# Designing a nanobody against ribosomal protein bS6

The target is small ribosomal subunit protein bS6 from the Microgenomates group: MINTFPFVMIITMRSYELTLILNAGLDKSSQEKVLTKIKKIIDDSGGKMGKVEEWGKRQLSYPIKKQKEGVYLLLTLELEGKEAKKIEEKLKLEESVLRHLLIRKE

The starting nanobody, numbered sequentially along its chain: EVQLVESGGGLVQTGDSLRLSCAASGSNSDPPLMAWFRQAPGKQRELVARVIFEDLIQYADFAKVRFTISRDTAKQTVYLQMSSLRPEDTAVYYCAVGQSLNGYWGQGTQVTVSS

Predicted starting complex, target first:
């Protein structure tokens, strides 16, 4: 009788891209703390935060929360599909996040 | 639901310029992400350029010098200005838009660059 020991945990992960506009009034230390909090949100959902592209401070096309500038970040994420909406809801609670866009990559 | 109408493709010669247009219409008339992709025969679809939140513009390496993406928010239209075209730019060019968790694709427009 052959004993098979392997179980393969099949994790159905989707690739996502998250664009963030952060409050430009934050100093670098505060920006790092916000990014760490976002990483924790992703990690707690069972996801994985990948590459972070920092695009820096930019003029906004219109003021958001009375800010005329924002700090742009572009993140790659791997998430279970059911977690994506929950993550968006948590990002809406972050005062330092002026806008977010979470798009599933195909 | 968003509908995309691409135009401006065609047959051109090496060194020519061509302007692609993509008009977005539907329930969301100002999608936060607008992009151009292309797919040459036998190749995977690849990003050419995109604009996010009106301000964040990214180009693929092959496009950085020769192509310019722009958008006209009043017309809900994204453009791809292509200059110094080469035969290797021959592809179907697709317009794409993104809004929260959803992406939409146009039908594509053929660009053929002859030597």

All structures and binding effects described here are computed predictions, and none has been measured.

## CDR2 and the neighbouring CDR1

Trial 1, D55T in CDR2, makes the modelled interaction stronger. The binder's Asp55 hydrogen-bonds to target Ser61 and Tyr72 and packs against that tyrosine. Threonine keeps the bond to Tyr72 and adds a backbone hydrogen bond with target Arg58, while binder Glu54 takes over the bond to Ser61. A small neutral hydroxyl may suit this spot better than a second negative charge beside Glu54. D55T enters the parent sequence, the best design so far, on which each new trial is built and against which it is judged.

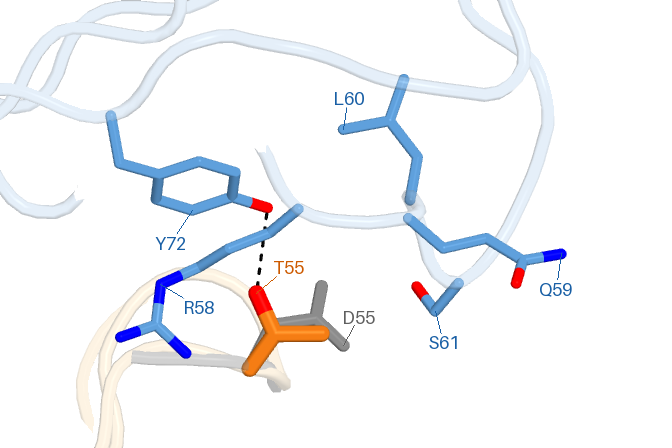
D55T beside target Arg58, Ser61 and Tyr72, with the old side chain in gray, the new one in orange and target residues in blue. These views use one predicted model apiece and draw its polar contacts as dashes; the discussion ignores those that don't recur across predictions.

In trial 2, E54G is predicted to be neutral. Binder Glu54 forms a salt bridge with target Arg99 and both bonds to and rests against Ser61, whereas glycine only brushes Ser61. Elsewhere, binder Ser100 gains a hydrogen bond to the backbone of target Leu102, and binder Leu33 loses its hold on target Leu101. The salt bridge appears to be worth little, perhaps because water competes for both charges. The parent sequence keeps Glu54.

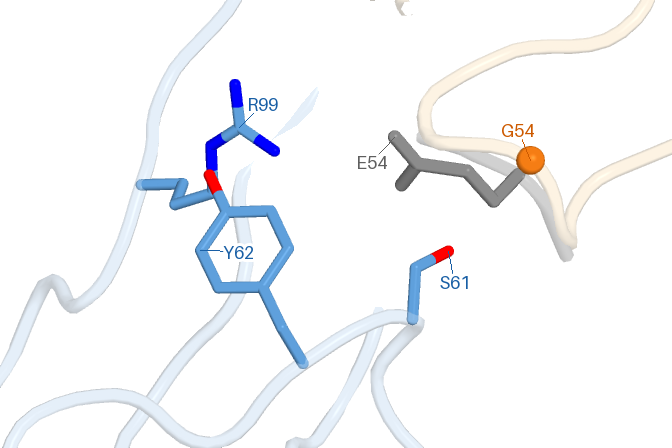
E54G with target Ser61, Tyr62 and Arg99.

With L33G+F53L, trial 3 is far inferior by the score and yields no reliable bound structure. In the parent sequence, Leu33 of CDR1 leans on target Leu101, while Phe53 of CDR2 lies against target Thr19, Ile21, Tyr72, Arg99, His100 and Leu101. Both changes remove nonpolar surface from the same patch. That probably explains the loss, though the blame cannot be divided between them.

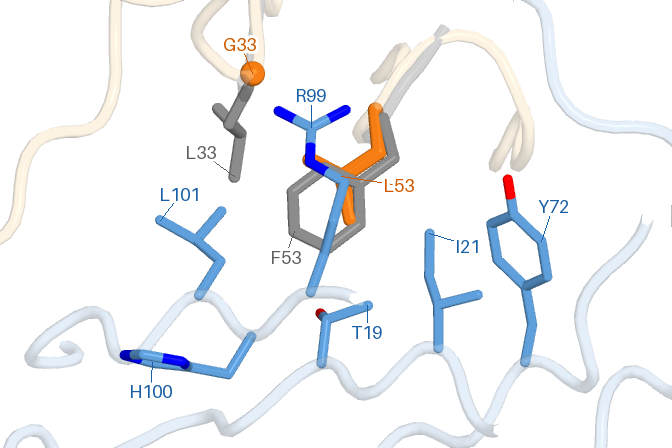
L33G+F53L laid onto the parent pose, near target Thr19, Ile21, Tyr72 and Leu101.

## The tip of CDR3

Trial 4 introduces Q99Y+S100V+L101Q, and the modelled interaction gets weaker. The binder's Leu101 sits against target Tyr16, Ala84, Lys85 and Leu102, in a pocket between helix and sheet, and its backbone hydrogen-bonds to that of Leu102. Glutamine gives up these contacts and merely grazes Lys85, as might be expected of a polar amide in a largely nonpolar site. Valine cannot make the hydrogen bond from binder Ser100 to target Glu88. Binder position 99 stays marginal with either residue.

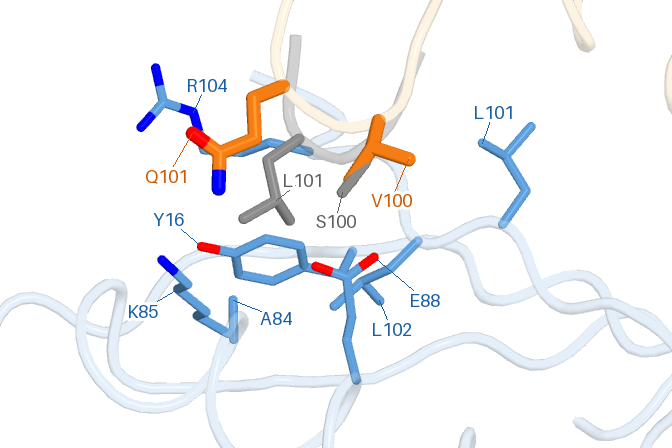
S100V and L101Q among target Tyr16, Ala84, Lys85, Glu88 and Leu102.

S100I alone, in trial 5, is predicted to be deleterious. Isoleucine presses against target Glu88 where serine donated a hydrogen bond. Binder Leu101 also loses contact with target Tyr16, and binder Leu33 with target Leu101. A bulky nonpolar group is a poor neighbour for a carboxylate, and it may also unseat the loop.

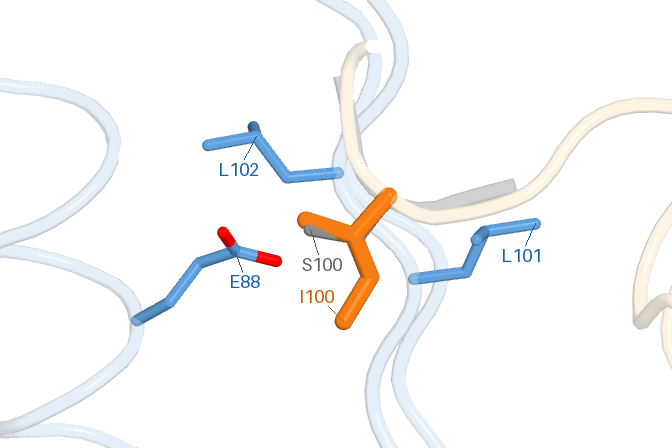
S100I beside target Glu88, Leu101 and Leu102.

## Where CDR2 meets the sheet

Trial 6 combines F53R+E54N and is predicted to be strongly deleterious, with no trustworthy pose. Arginine puts a flexible positive charge where the binder's phenyl ring covered nonpolar surface, close to target Arg99, and asparagine cannot keep the salt bridge to that residue. Since binder Glu54 was dispensable in trial 2, F53R is the likelier cause, although it is not tested alone.

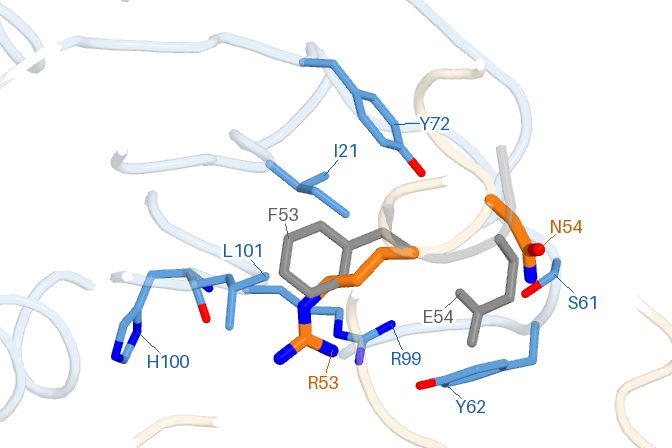
F53R+E54N laid onto the parent pose, with target Ile21, Ser61, Tyr72, Arg99 and Leu101.

For F53A+Q58F+Q99I in trial 7, the modelled interaction gets much weaker, and again the complex cannot be placed with confidence. In the parent sequence, binder Gln58 packs against target Trp55 and binder Gln99 hardly reaches the target. Alanine would leave most of the surface under Phe53 uncovered. Replacement of that ring is the common feature of trials 3, 6 and 7, which suggests that it anchors the binder.

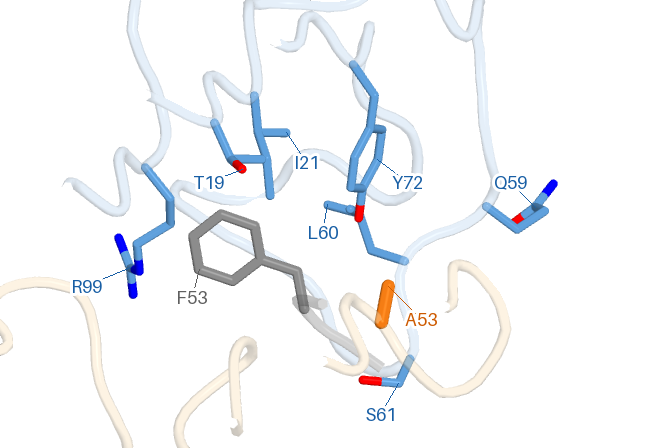
F53A with target Thr19, Ile21, Tyr72 and Arg99.

## The rim and core of the loops

Trial 8, P31I+Q99Y+N102R, is superior by the score. Binder positions 31 in CDR1 and 102 in CDR3 make no lasting target contact before or after. Tyr99, like the glutamine it replaces, only skims target Leu101, Leu102 and Ile103. The one new bond runs from binder Ser100 to the backbone of target Leu102. The contacts explain little here, though the loops may settle differently. All three changes join the parent sequence.

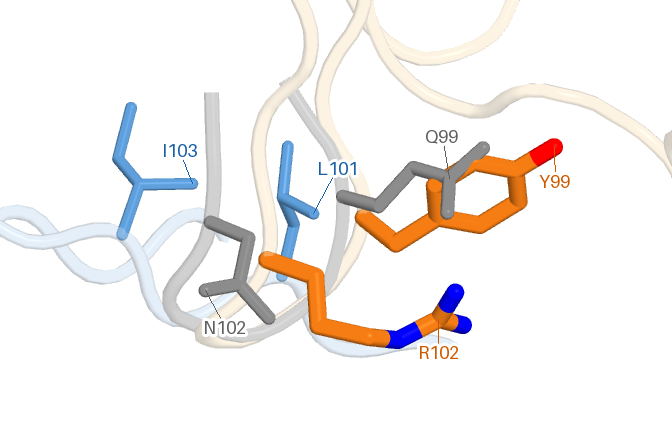
Q99Y and N102R near target Leu101 and Ile103.

The modelled interaction weakens in trial 9, with I52F+L56I+Y99I. Binder Phe52 keeps the contact with target Thr19 and also reaches Trp55. Ile56 keeps target Trp55 and Tyr72 and adds Arg58, while position 99 remains peripheral. However, binder Phe53 loses target His100, and the hydrogen bonds from binder Thr55 to target Arg58 and from binder Ser100 to target Leu102 disappear. The new shapes may be displacing well-seated neighbours, so added contacts need not mean a better fit.

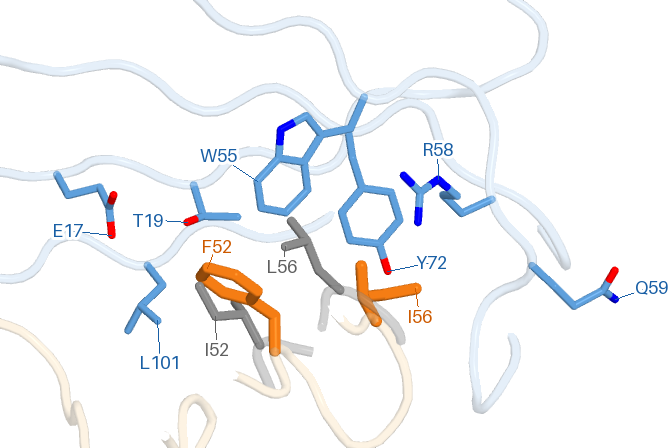
I52F and L56I with target Thr19, Trp55, Arg58 and Tyr72.

Trial 10 shortens two side chains with I52V+L101V, and the result is far inferior by the score. Binder Val52 still packs against target Thr19. Val101 retains the backbone bond with target Leu102 but loses all of leucine's packing in the pocket, and binder Ser100 loses its own bond to Leu102. The emptied pocket is the most plausible cause: valine is hydrophobic, but seems too short to fill it.

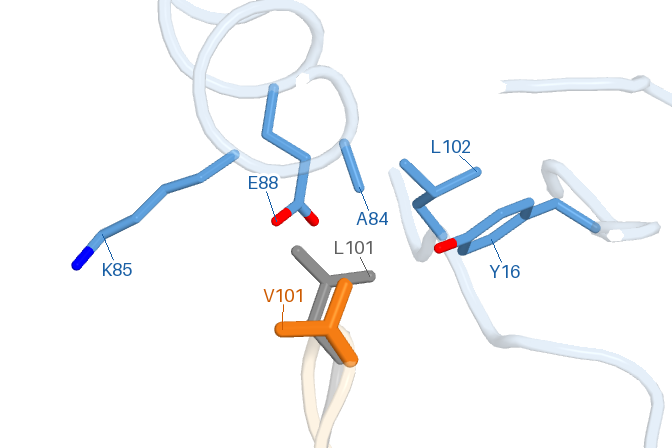
L101V with target Tyr16, Ala84, Lys85 and Leu102.

## The polar edges of CDR2

E54D, in trial 11, leaves the modelled interaction about as strong as before. Aspartate keeps the charge but, being shorter, loses the salt bridge to target Arg99 and makes only slight contact with Ser61. The backbone bond between binder Thr55 and target Arg58 also goes. As with glycine, these losses cost little, and the parent sequence is unchanged.

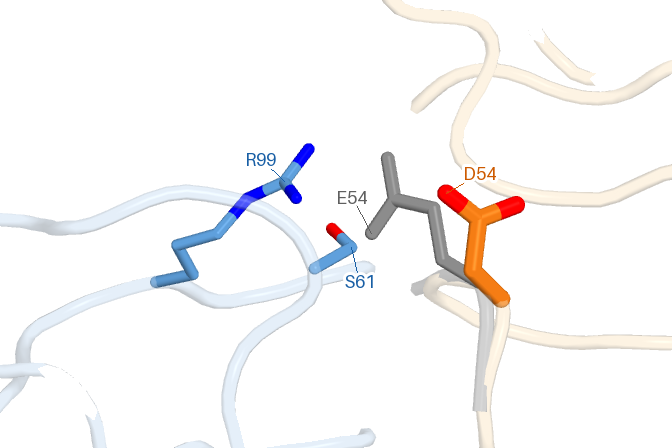
E54D beside target Ser61 and Arg99.

In trial 12, R50K+Q58W is predicted to be deleterious. Lysine preserves the salt bridge from binder position 50 to target Glu17, but tryptophan finds no stable contact where Gln58 lay against target Trp55. Binder Leu33 shifts from target Leu101 to Ile103, and binder Thr55 gains contacts with target Arg58 and Tyr72. The large ring may not fit against Trp55, though a cost from the lysine cannot be excluded.

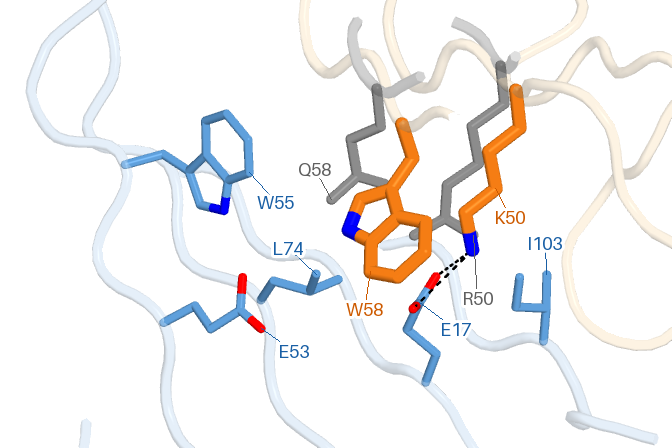
R50K+Q58W with target Glu17, Glu53 and Trp55.

## CDR3 along the target strand

Trial 13 swaps isomers with I57L+L101I and proves inferior by the score. Binder position 57 only grazes target Trp55 either way. Ile101 keeps the backbone bond with target Leu102 and packs against Ala84, Lys85 and Glu88 on the helix, but no longer against Tyr16 and Leu102 on the sheet. The Thr55 bond to target Arg58 and the Ser100 bond to target Leu102 are lost too. Branching next to the backbone probably prevents isoleucine from reaching in as leucine does.

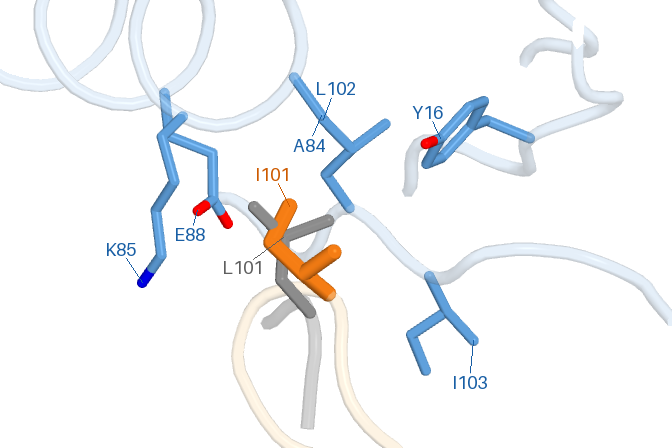
L101I among target Tyr16, Ala84, Lys85, Glu88 and Leu102.

With Y99K+S100M in trial 14, the modelled interaction gets weaker. Binder Lys99 just reaches target Ile103, in a position that was already marginal. Methionine gives up both of serine's hydrogen bonds, to target Glu88 and the Leu102 backbone, and gains no firm packing. This agrees with trial 5, where a larger nonpolar residue also fared badly.

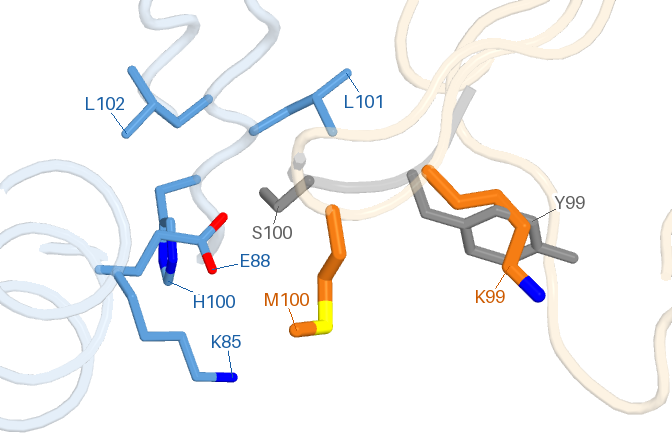
Y99K+S100M near target Glu88, His100, Leu101 and Leu102.

Trial 15, L33I+S100L+L101K, is predicted to be severely deleterious, and no dependable complex emerges. The changes reshape the binder residue that rests on target Leu101, remove the hydroxyl of Ser100 and put a positive charge at the pocket beside target Lys85. The last two plausibly do most of the harm, but their effects are not separated.

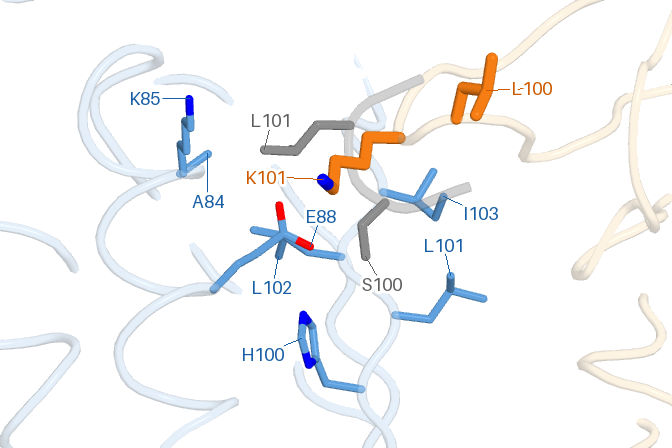
S100L and L101K with target Ala84, Lys85, Glu88 and Leu102.

N28T+G103M, in trial 16, is predicted to be beneficial. Binder position 28 in CDR1 stays clear of the target. Met103 packs against target Ile103, where glycine offered no side chain, and binder Leu101 gains a backbone hydrogen bond with target Arg104. These gains appear to outweigh the loss of both Ser100 hydrogen bonds and the Thr55 bond to target Arg58. Methionine is the likelier contributor, though it is not tested alone. Both changes enter the parent sequence.

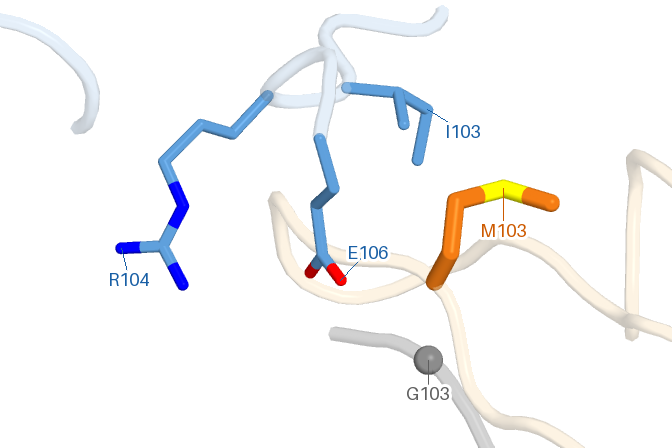
G103M beside target Ile103, Arg104 and Glu106.

## The contact with target Arg99

Trial 17 applies E54D to this new parent sequence, and the change is predicted to be neutral. Binder Glu54 hydrogen-bonds to and packs against target Ser61 and pairs with Arg99, while aspartate keeps only a glancing contact with Ser61. Once more the salt bridge seems optional, and Glu54 stays.

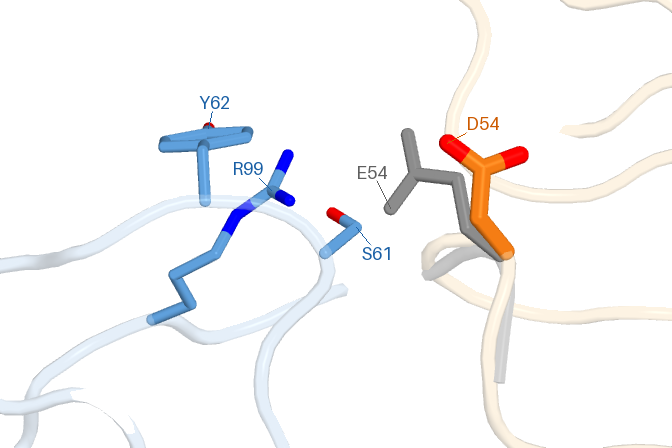
E54D with target Ser61, Tyr62 and Arg99.

## The whole interface

The best design comes from trial 16 and carries N28T+P31I+D55T+Q99Y+N102R+G103M. Its modelled interaction is much stronger than that of the starting nanobody, and its interface is predicted with confidence.

Its sequence is: EVQLVESGGGLVQTGDSLRLSCAASGSTSDIPLMAWFRQAPGKQRELVARVIFETLIQYADFAKVRFTISRDTAKQTVYLQMSSLRPEDTAVYYCAVGYSLRMYWGQGTQVTVSS

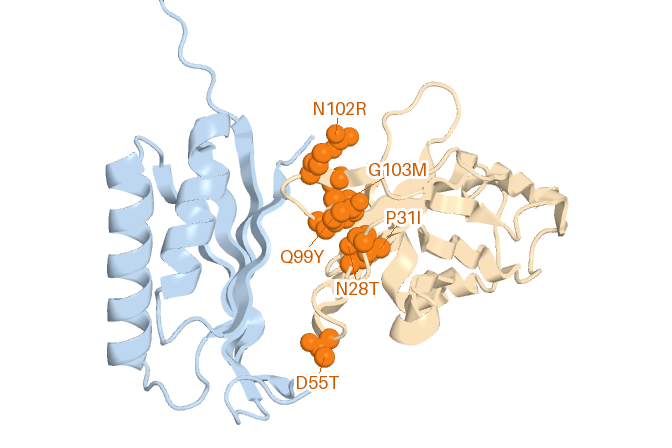
The final complex, with the target in pale blue, the binder in pale orange and side chains that differ from the start as orange spheres.

The predictions favor two nonpolar anchors on the binder. Phe53 covers the sheet around target Thr19, Ile21, Tyr72 and Leu101. The binder's Leu101 fits against target Ala84, Lys85, Glu88 and Leu102, with its backbone bonded to Arg104. Every variant that replaces either anchor fares worse, although each also carries other changes.

Around the anchors, the favored design keeps binder Pro32 and Leu33 on target Leu101, Ile52 on Thr19, and Leu56 and Gln58 on Trp55. It adds a flexible nonpolar Met103 against target Ile103 and a small neutral Thr55 bonded to Tyr72. Binder Arg50 pairs with target Glu17, and binder Asp30 and Glu54 with target Arg99, although position 54 also tolerates glycine or aspartate. Binder position 100 does best as serine, even though its hydrogen bonds are absent from the best design, so its small size may be what matters.

The predictions argue against a smaller or charged residue at binder position 53, against polar, charged or β-branched residues at 101, and against larger nonpolar groups at 100. Variants with new aromatic rings at 52 or 58 also fare poorly, though those changes are never tested alone.